Side chains at the interface of a minibinder and a UBP-type domain

The surface covered by the binder was made largely of loops, with some strand and helix. It offered an acidic stretch, several exposed aromatic rings and backbone groups available for hydrogen bonding. It belonged to a UBP-type domain-containing protein from Galactobacter valiniphilus.

Target sequence: MSDDLSEFIDPSAVPSGTGCKECSAEGGWWFHLRRCTKCGHIGCCDSSPSQHARRHWEETGHRVLTSFEPGEEWYFDWQTGDGFDAGPRLADPQHHPLDQPAPGPASRVPANWQDLLHG

Starting binder sequence: SLERELAREEEAEFHRVKEDPSLSRGQRQFRLSRHLEDLAYIIARRARSAAEGRAIYRRIHALHRRFIAELNQ

Structure prediction before any mutation:
């Protein structure tokens, strides 16, 4: 591990919710969800229309996220642009509910959602 | 078909990351996860309709989830 990322990982930080915090407030939708490992912010991924996880990093400097998608155990460092897998177990829940769709929430995802993704 | 082409692309990426000894498990998962998002974007541009695109994505996503689970082993 080339950098010590421990200052950006707080194992006790509880996720802000099961969906993207800002999308939920704004009536938007998300493709995949990311969890800030410093404060627990749940935000939508870079492929999502609103890219709220990136905006959270830009606003706070919280450099590390992990996937909030079921079955995924990777971490990501915004500064290096690389994934990694070294980190402590974080506060539950480990992922969004299994029955929650991606993209979601179902009521706000347009039929042409794939056309609206960032490439 | 587009679906078969993209299934082969996902499988190829899975094997590339799985067989690269320089990558950690997290790096493998991250790369494969980014690849799925790239495929979702490609489907949007190449599917003949939104309905076809959703059907193809559903099948590619199922394959992807299997590969992610295999990387966790």
């Amino acid at each position: 591990m080339s950098d010590d990322l421990s200052e950006f990982i707080d194992p006790s930080a509880v996720p802000s919710g099961t969906g993207c915090k800002e999308c939920s407030a704004e009536g938007g939708w998300w493709f995949h969800l990311r969890r800030c490992t410093k404060c627990g912010h749940i935000g939508c991924c870079d492929s999502s229309p609103s890219q709220h996880a990136r905006r959270h990093w830009e606003e706070t400097g919280h450099r590390v996220l992990t996937s909030f998608e079921p079955g995924e155990e990777w971490y990501f460092d915004w500064q290096t642009g690389d994934g990694f897998d070294a980190g402590p177990r974080l506060a539950d829940p480990q992922h969004h509910p299994l029955d929650q769709p991606a993209p979601g929430p179902a009521s706000r995802v347009p039929a042409n959602w794939q056309d609206l993704l960032h490439g | 078909s587009l679906e078969r082409e993209l299934a082969r692309e996902e499988e190829a990426e899975f094997h590339r990351v799985k067989e690269d000894p320089s990558l950690s498990r997290g790096q493998r998962q991250f790369r494969l996860s980014r690849h799925l998002e790239d495929l979702a974007y490609i489907i949007a541009r190449r599917a003949r309709s939104a309905a076809e695109g959703r059907a193809i994505y559903r099948r590619i996503h199922a394959l992807h989830r299997r590969f992610i689970a295999e990387l966790n082993q």

The binder had 73 residues and met the target with its second and third helices. Each candidate carried one or more substitutions in the running best, initially the starting design. All structures and binding changes came from computer prediction, and none was measured in the lab.

The first candidate combined Q to H at position 27, G to L at position 53 and I to S at position 68, leaving a much weaker predicted binder. On helix 2, H27 traded a hydrogen bond to target D82 for contact with target G83. On helix 3, L53 pressed against target W113 and Q114, while S68 only grazed target G71. The blame could not be divided among them.

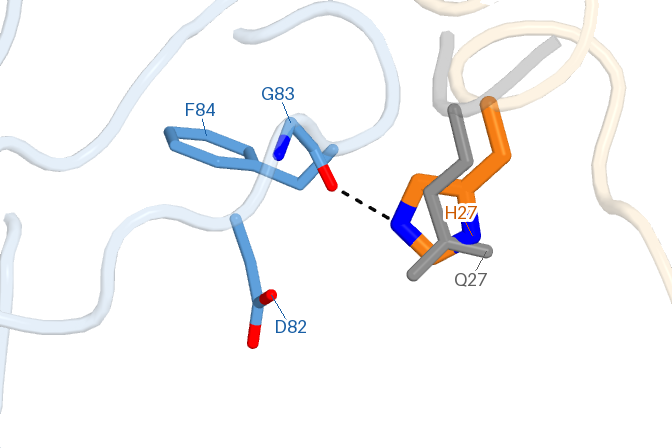
Q to H at position 27 near target D82, G83 and F84, with the old side chain gray, the new one orange and target residues blue. These views use one predicted model apiece and draw its polar contacts as dashes; the text counts only contacts that most of the models share.

What R to H at position 25 did was boost predicted binding. At the start of helix 2, arginine had formed a salt bridge with target E73 and a backbone hydrogen bond to target D85. Histidine hydrogen-bonded to E73, and binder Q29 gained packing against target E72. The shorter side chain may have let the helix settle better. This candidate became the running best.

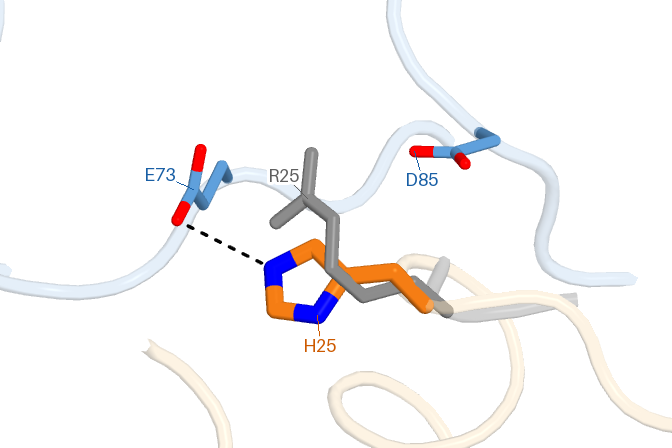
R to H at position 25, with target E73 and D85.

G to M at position 26 was predicted to come out far behind the running best. Methionine kept this helix 2 position's backbone hydrogen bond to target D85 and added packing on target E73, W74, F84 and D85. Further along, however, binder E37 lost its hold on target H32. Bulk where glycine had allowed a close approach probably displaced the helix.

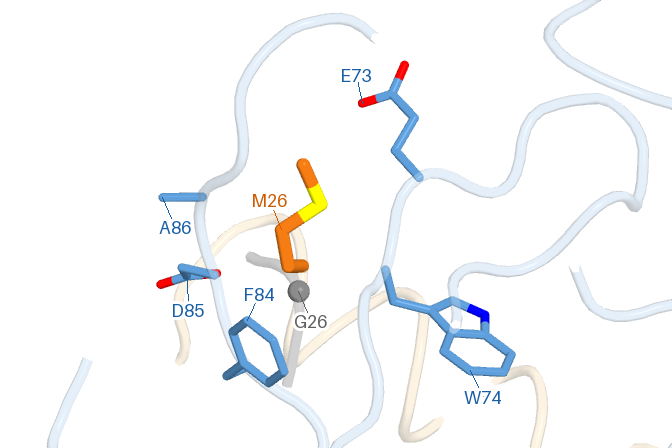
G to M at position 26, with target E73, W74, F84 and D85.

In simulations of the complex, the variant with Y to K at position 57 was predicted to bind far less favorably than the running best. The helix 3 tyrosine had rested on target F31 and W113. With lysine, the model found no reliable placement for the binder. A flexible, charged chain was presumably a poor replacement for a ring among aromatic neighbors.

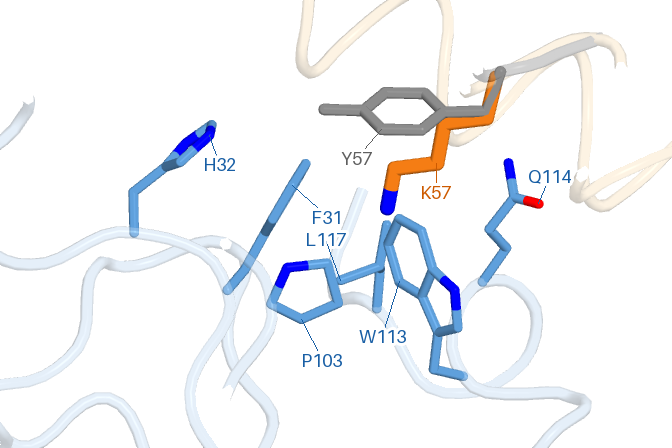
Y to K at position 57, laid onto the earlier design's pose, with target F31, H32, P103 and W113.

A to G at position 50 gave a stronger predicted binder. Alanine, early in helix 3, had leaned on target N112. Glycine instead made backbone hydrogen bonds to target W113 and Q114, and the backbones of binder A44 and A47 also bonded to Q114. Removing the methyl group apparently let this turn draw closer. The substitution was carried forward alongside H25.

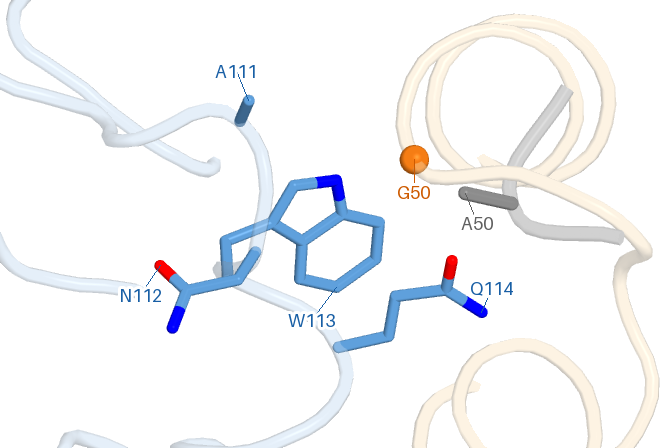
A to G at position 50, with target N112, W113 and Q114.

The effect of R to A at position 66 was to leave predicted binding about as it was. Neither residue at this helix 3 position made lasting contact with the target, which likely explained the indifference. The running best kept its arginine.

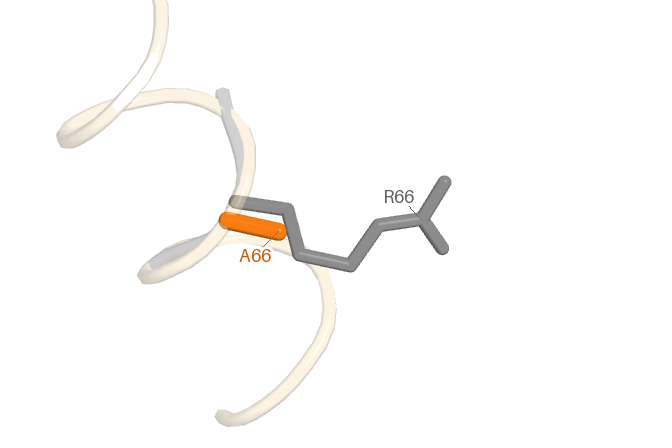
R to A at position 66, with no target residue near enough to be drawn.

The next candidate carried Q to W at position 29, I to Q at position 43 and A to G at position 47, and was expected to fall far behind the running best. On helix 2, Q29 had lain along target E72, E73 and W74, bonding to the E73 backbone. I43 had brushed target Q114, and A47, in the following loop, had hydrogen-bonded to it. The variant had no dependable binding arrangement. Crowding by tryptophan was plausible, but was never tested alone.

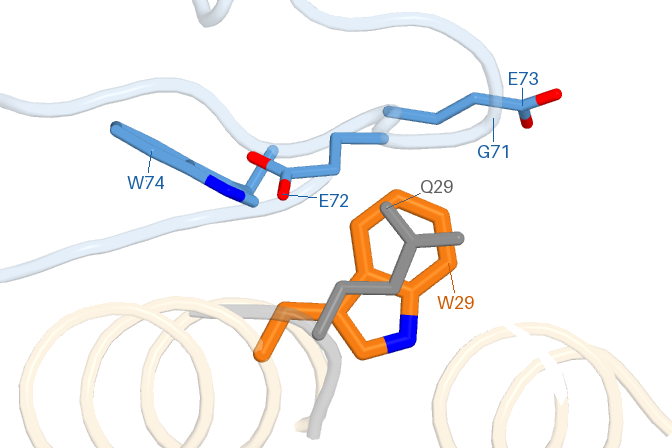
Q to W at position 29, with target G71, E72, E73 and W74.

With H to R at position 25, the modelled complex was far less favorable than the running best. Restoring arginine brought back the salt bridge to target E73, but binder Q29 lost its packing on target E72, and binder A44 left target L117. Histidine was thus preferred both with and without G50, suggesting that fit mattered more here than charge pairing.

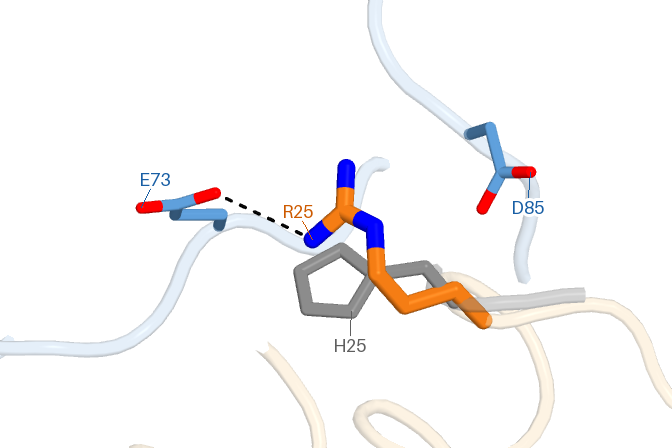
H to R at position 25, with target E73 and D85.

G to L at position 53, now on its own, left a much weaker predicted binder. The helix 3 glycine had scarcely touched target W113. Leucine packed on target Q114, while binder A44 and A47 lost their backbone hydrogen bonds to that residue. The new side chain seemed to wedge open a closely fitted turn.

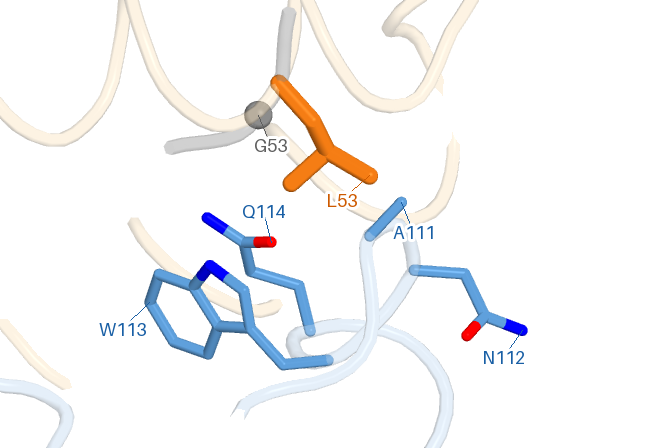
G to L at position 53, with target W113 and Q114.

What F to M at position 30 did was sharply reduce predicted binding. Both side chains reached from helix 2 to target W74, F76 and G83, although binder S24 lost its hydrogen bond to target D85. The unchanged packing partners did not explain the drop. A flat, rigid ring may simply have filled this aromatic patch better.

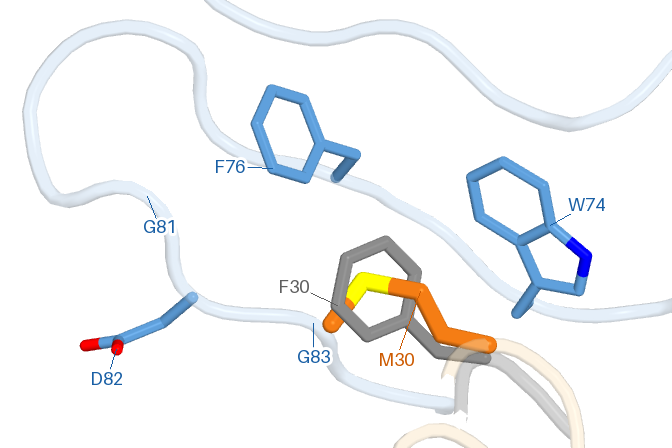
F to M at position 30, with target W74, F76 and G83.

S to N at position 33 was computed to finish far behind the running best. Serine, midway along helix 2, had hydrogen-bonded to target E72 and W74. Asparagine still packed on W74 but made neither bond, and the distant bonds from binder A44 and A47 to target Q114 also disappeared. The site appeared to need a hydroxyl's small size and short reach.

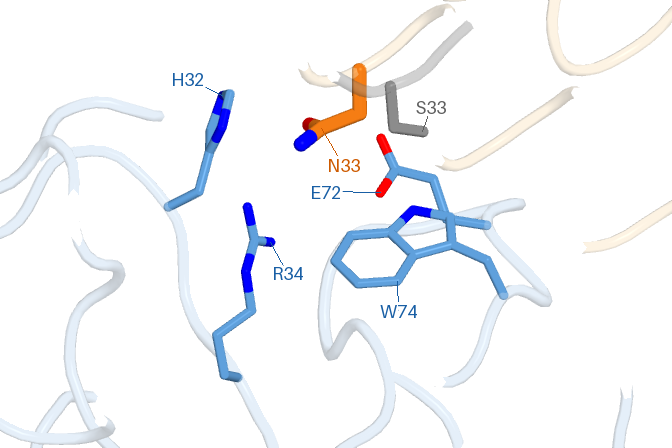
S to N at position 33, with target E72 and W74.

In simulations, the variant with E to M at position 37 was expected to bind about as favorably as the running best. The helix 2 glutamate had formed a salt bridge with target R34 and hydrogen bonds to target H32 and S47. Methionine packed on target F31, H32 and S47, while binder Y41 gained contacts nearby. Packing may have compensated for the lost polar bonds. Glutamate was retained.

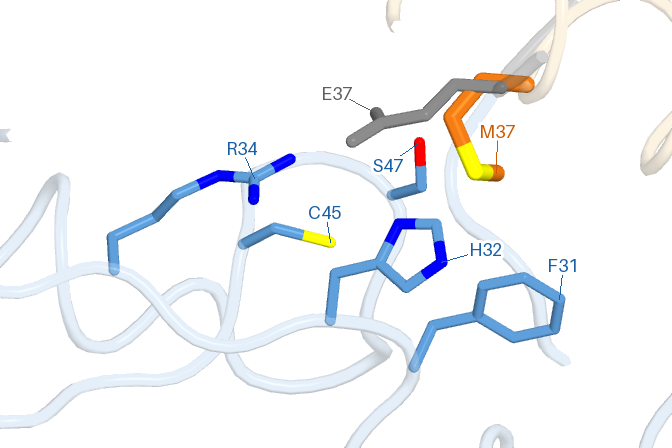
E to M at position 37, with target F31, H32, R34 and S47.

Q to Y at position 27 produced a weaker predicted binder. In the running best, this helix 2 glutamine only skimmed target G83 and D85. Tyrosine packed on G83, but binder S24 lost its hydrogen bond to D85. The ring perhaps disturbed the neighboring loop while gaining little from a target residue with no side chain.

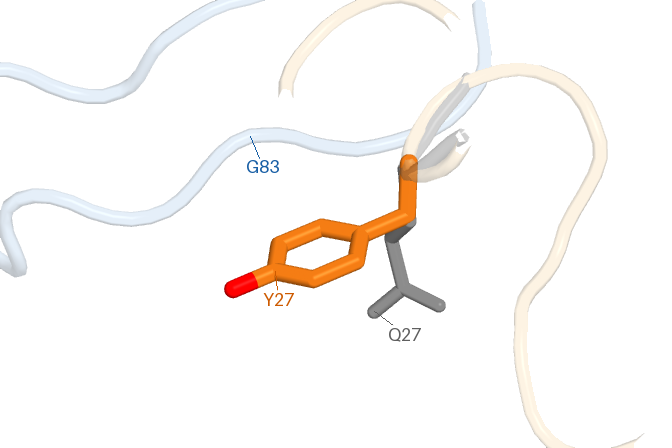
Q to Y at position 27, with target G83.

Together, S to F at position 24, E to L at position 37 and N to F at position 72 greatly reduced predicted binding. They removed polar groups serving target D85 from the loop before helix 2, target H32, R34 and S47 from helix 2 itself, and the target G71 backbone from the end of helix 3. The model could not place this variant with confidence. Since methionine had been tolerated at 37, losing that charge was unlikely to be the whole cause.

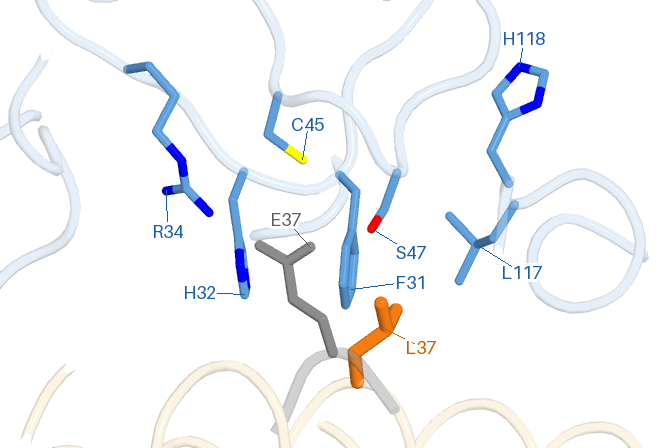
E to L at position 37, with target F31, H32, R34 and S47.

R to K at position 54 was predicted to come out roughly level with the running best, and was not kept. Both residues packed from helix 3 onto target P103 and W113. Their shared hydrocarbon stretch probably did the work, with little need for arginine's particular tip.

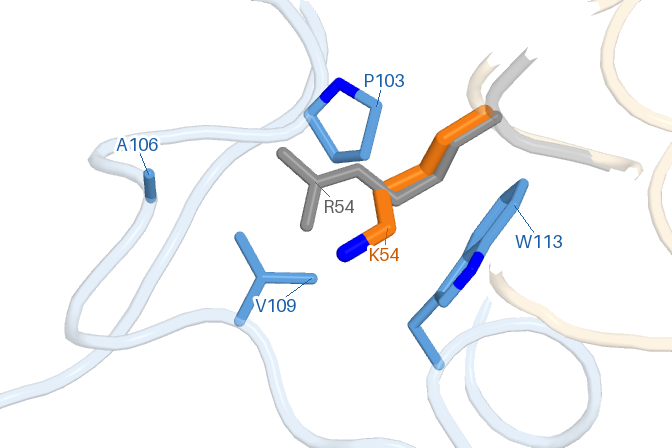
R to K at position 54, with target P103 and W113.

In the simulated complex, the candidate with E to A at position 19, R to M at position 54 and H to F at position 61 was predicted to bind more favorably than the running best. Position 19, on helix 1, stayed clear of the target. M54 preserved the packing on target P103 and W113 without a charge. Further along helix 3, H61 had only grazed target H32 and E69, whereas F61 packed on target H32 and A102. Better nonpolar packing was a reasonable explanation, though no substitution was isolated. All three were carried forward.

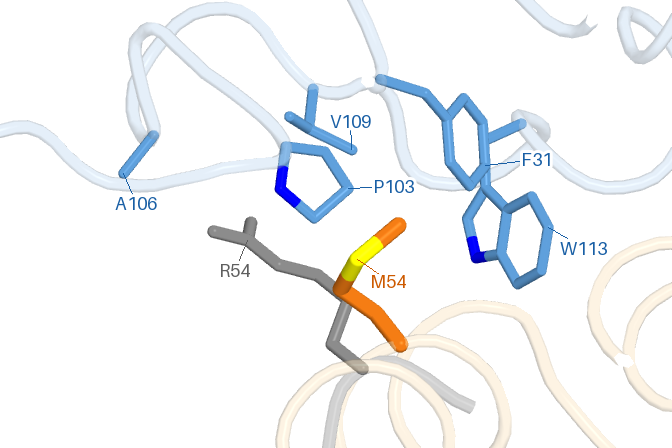
R to M at position 54, with target F31, P103 and W113.

Y to F at position 41 left an about equally good predicted binder. The helix 2 ring still packed on target L117 and G119, but lost its contact with target H118, including a hydrogen bond to that backbone. The hydroxyl therefore seemed dispensable, although tyrosine stayed in the running best.

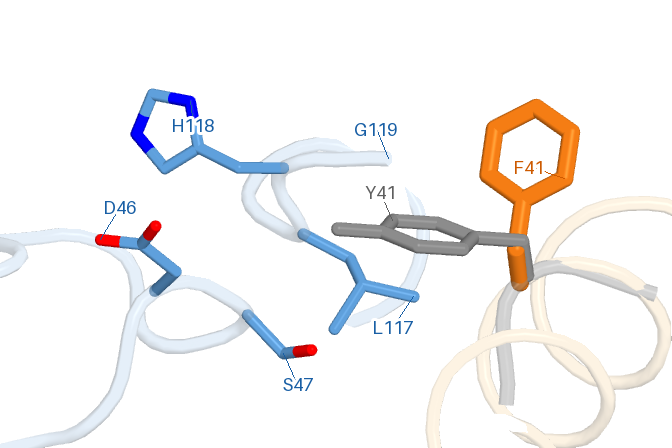
Y to F at position 41, with target L117, H118 and G119.

What I to P at position 68 did was cut predicted binding steeply. Isoleucine, late in helix 3, had packed on target G71 and E72. Proline kept only G71, and binder Q29 lost hydrogen bonds to the target backbone at G71 and W74. Lacking an amide hydrogen, proline probably distorted the helix beside this loop.

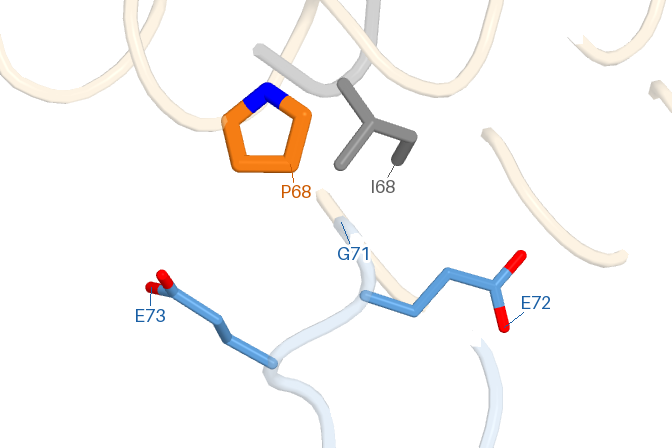
I to P at position 68, with target G71, E72 and E73.

The best design overall carried A19, H25, G50, M54 and F61. Its interface was modelled with confidence, and it was predicted to bind far better than the starting design.

Final binder sequence: SLERELAREEEAEFHRVKADPSLSHGQRQFRLSRHLEDLAYIIARRARSGAEGMAIYRRIFALHRRFIAELNQ

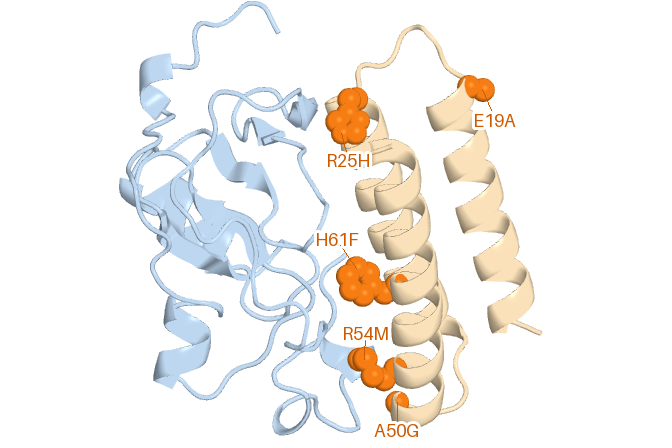
The final complex, with the target pale blue, the binder pale orange and side chains that differ from the start as orange spheres.

The predictions favored aromatic rings at binder positions 30, against target W74 and F76, and 57, against target F31. Along the target's acidic loop they favored histidine over arginine at 25, serine at 33 and an unbroken helix with isoleucine at 68, with Q29 bonding to the target backbone. They favored glycine at 26, 50 and 53, where the chains approached closely. Methionine at 54 and phenylalanine at 61 were supported only as part of a group.

There was more freedom at binder position 37, which accepted glutamate or methionine, at 41, which accepted tyrosine or phenylalanine, and at 54, where lysine matched arginine. The predictions argued against bulk at the glycine sites, tyrosine at 27, flexible replacements for the rings at 30 and 57, and proline at 68. Above all, they favored side chains that left the neighboring hydrogen bonds and close backbone fit intact.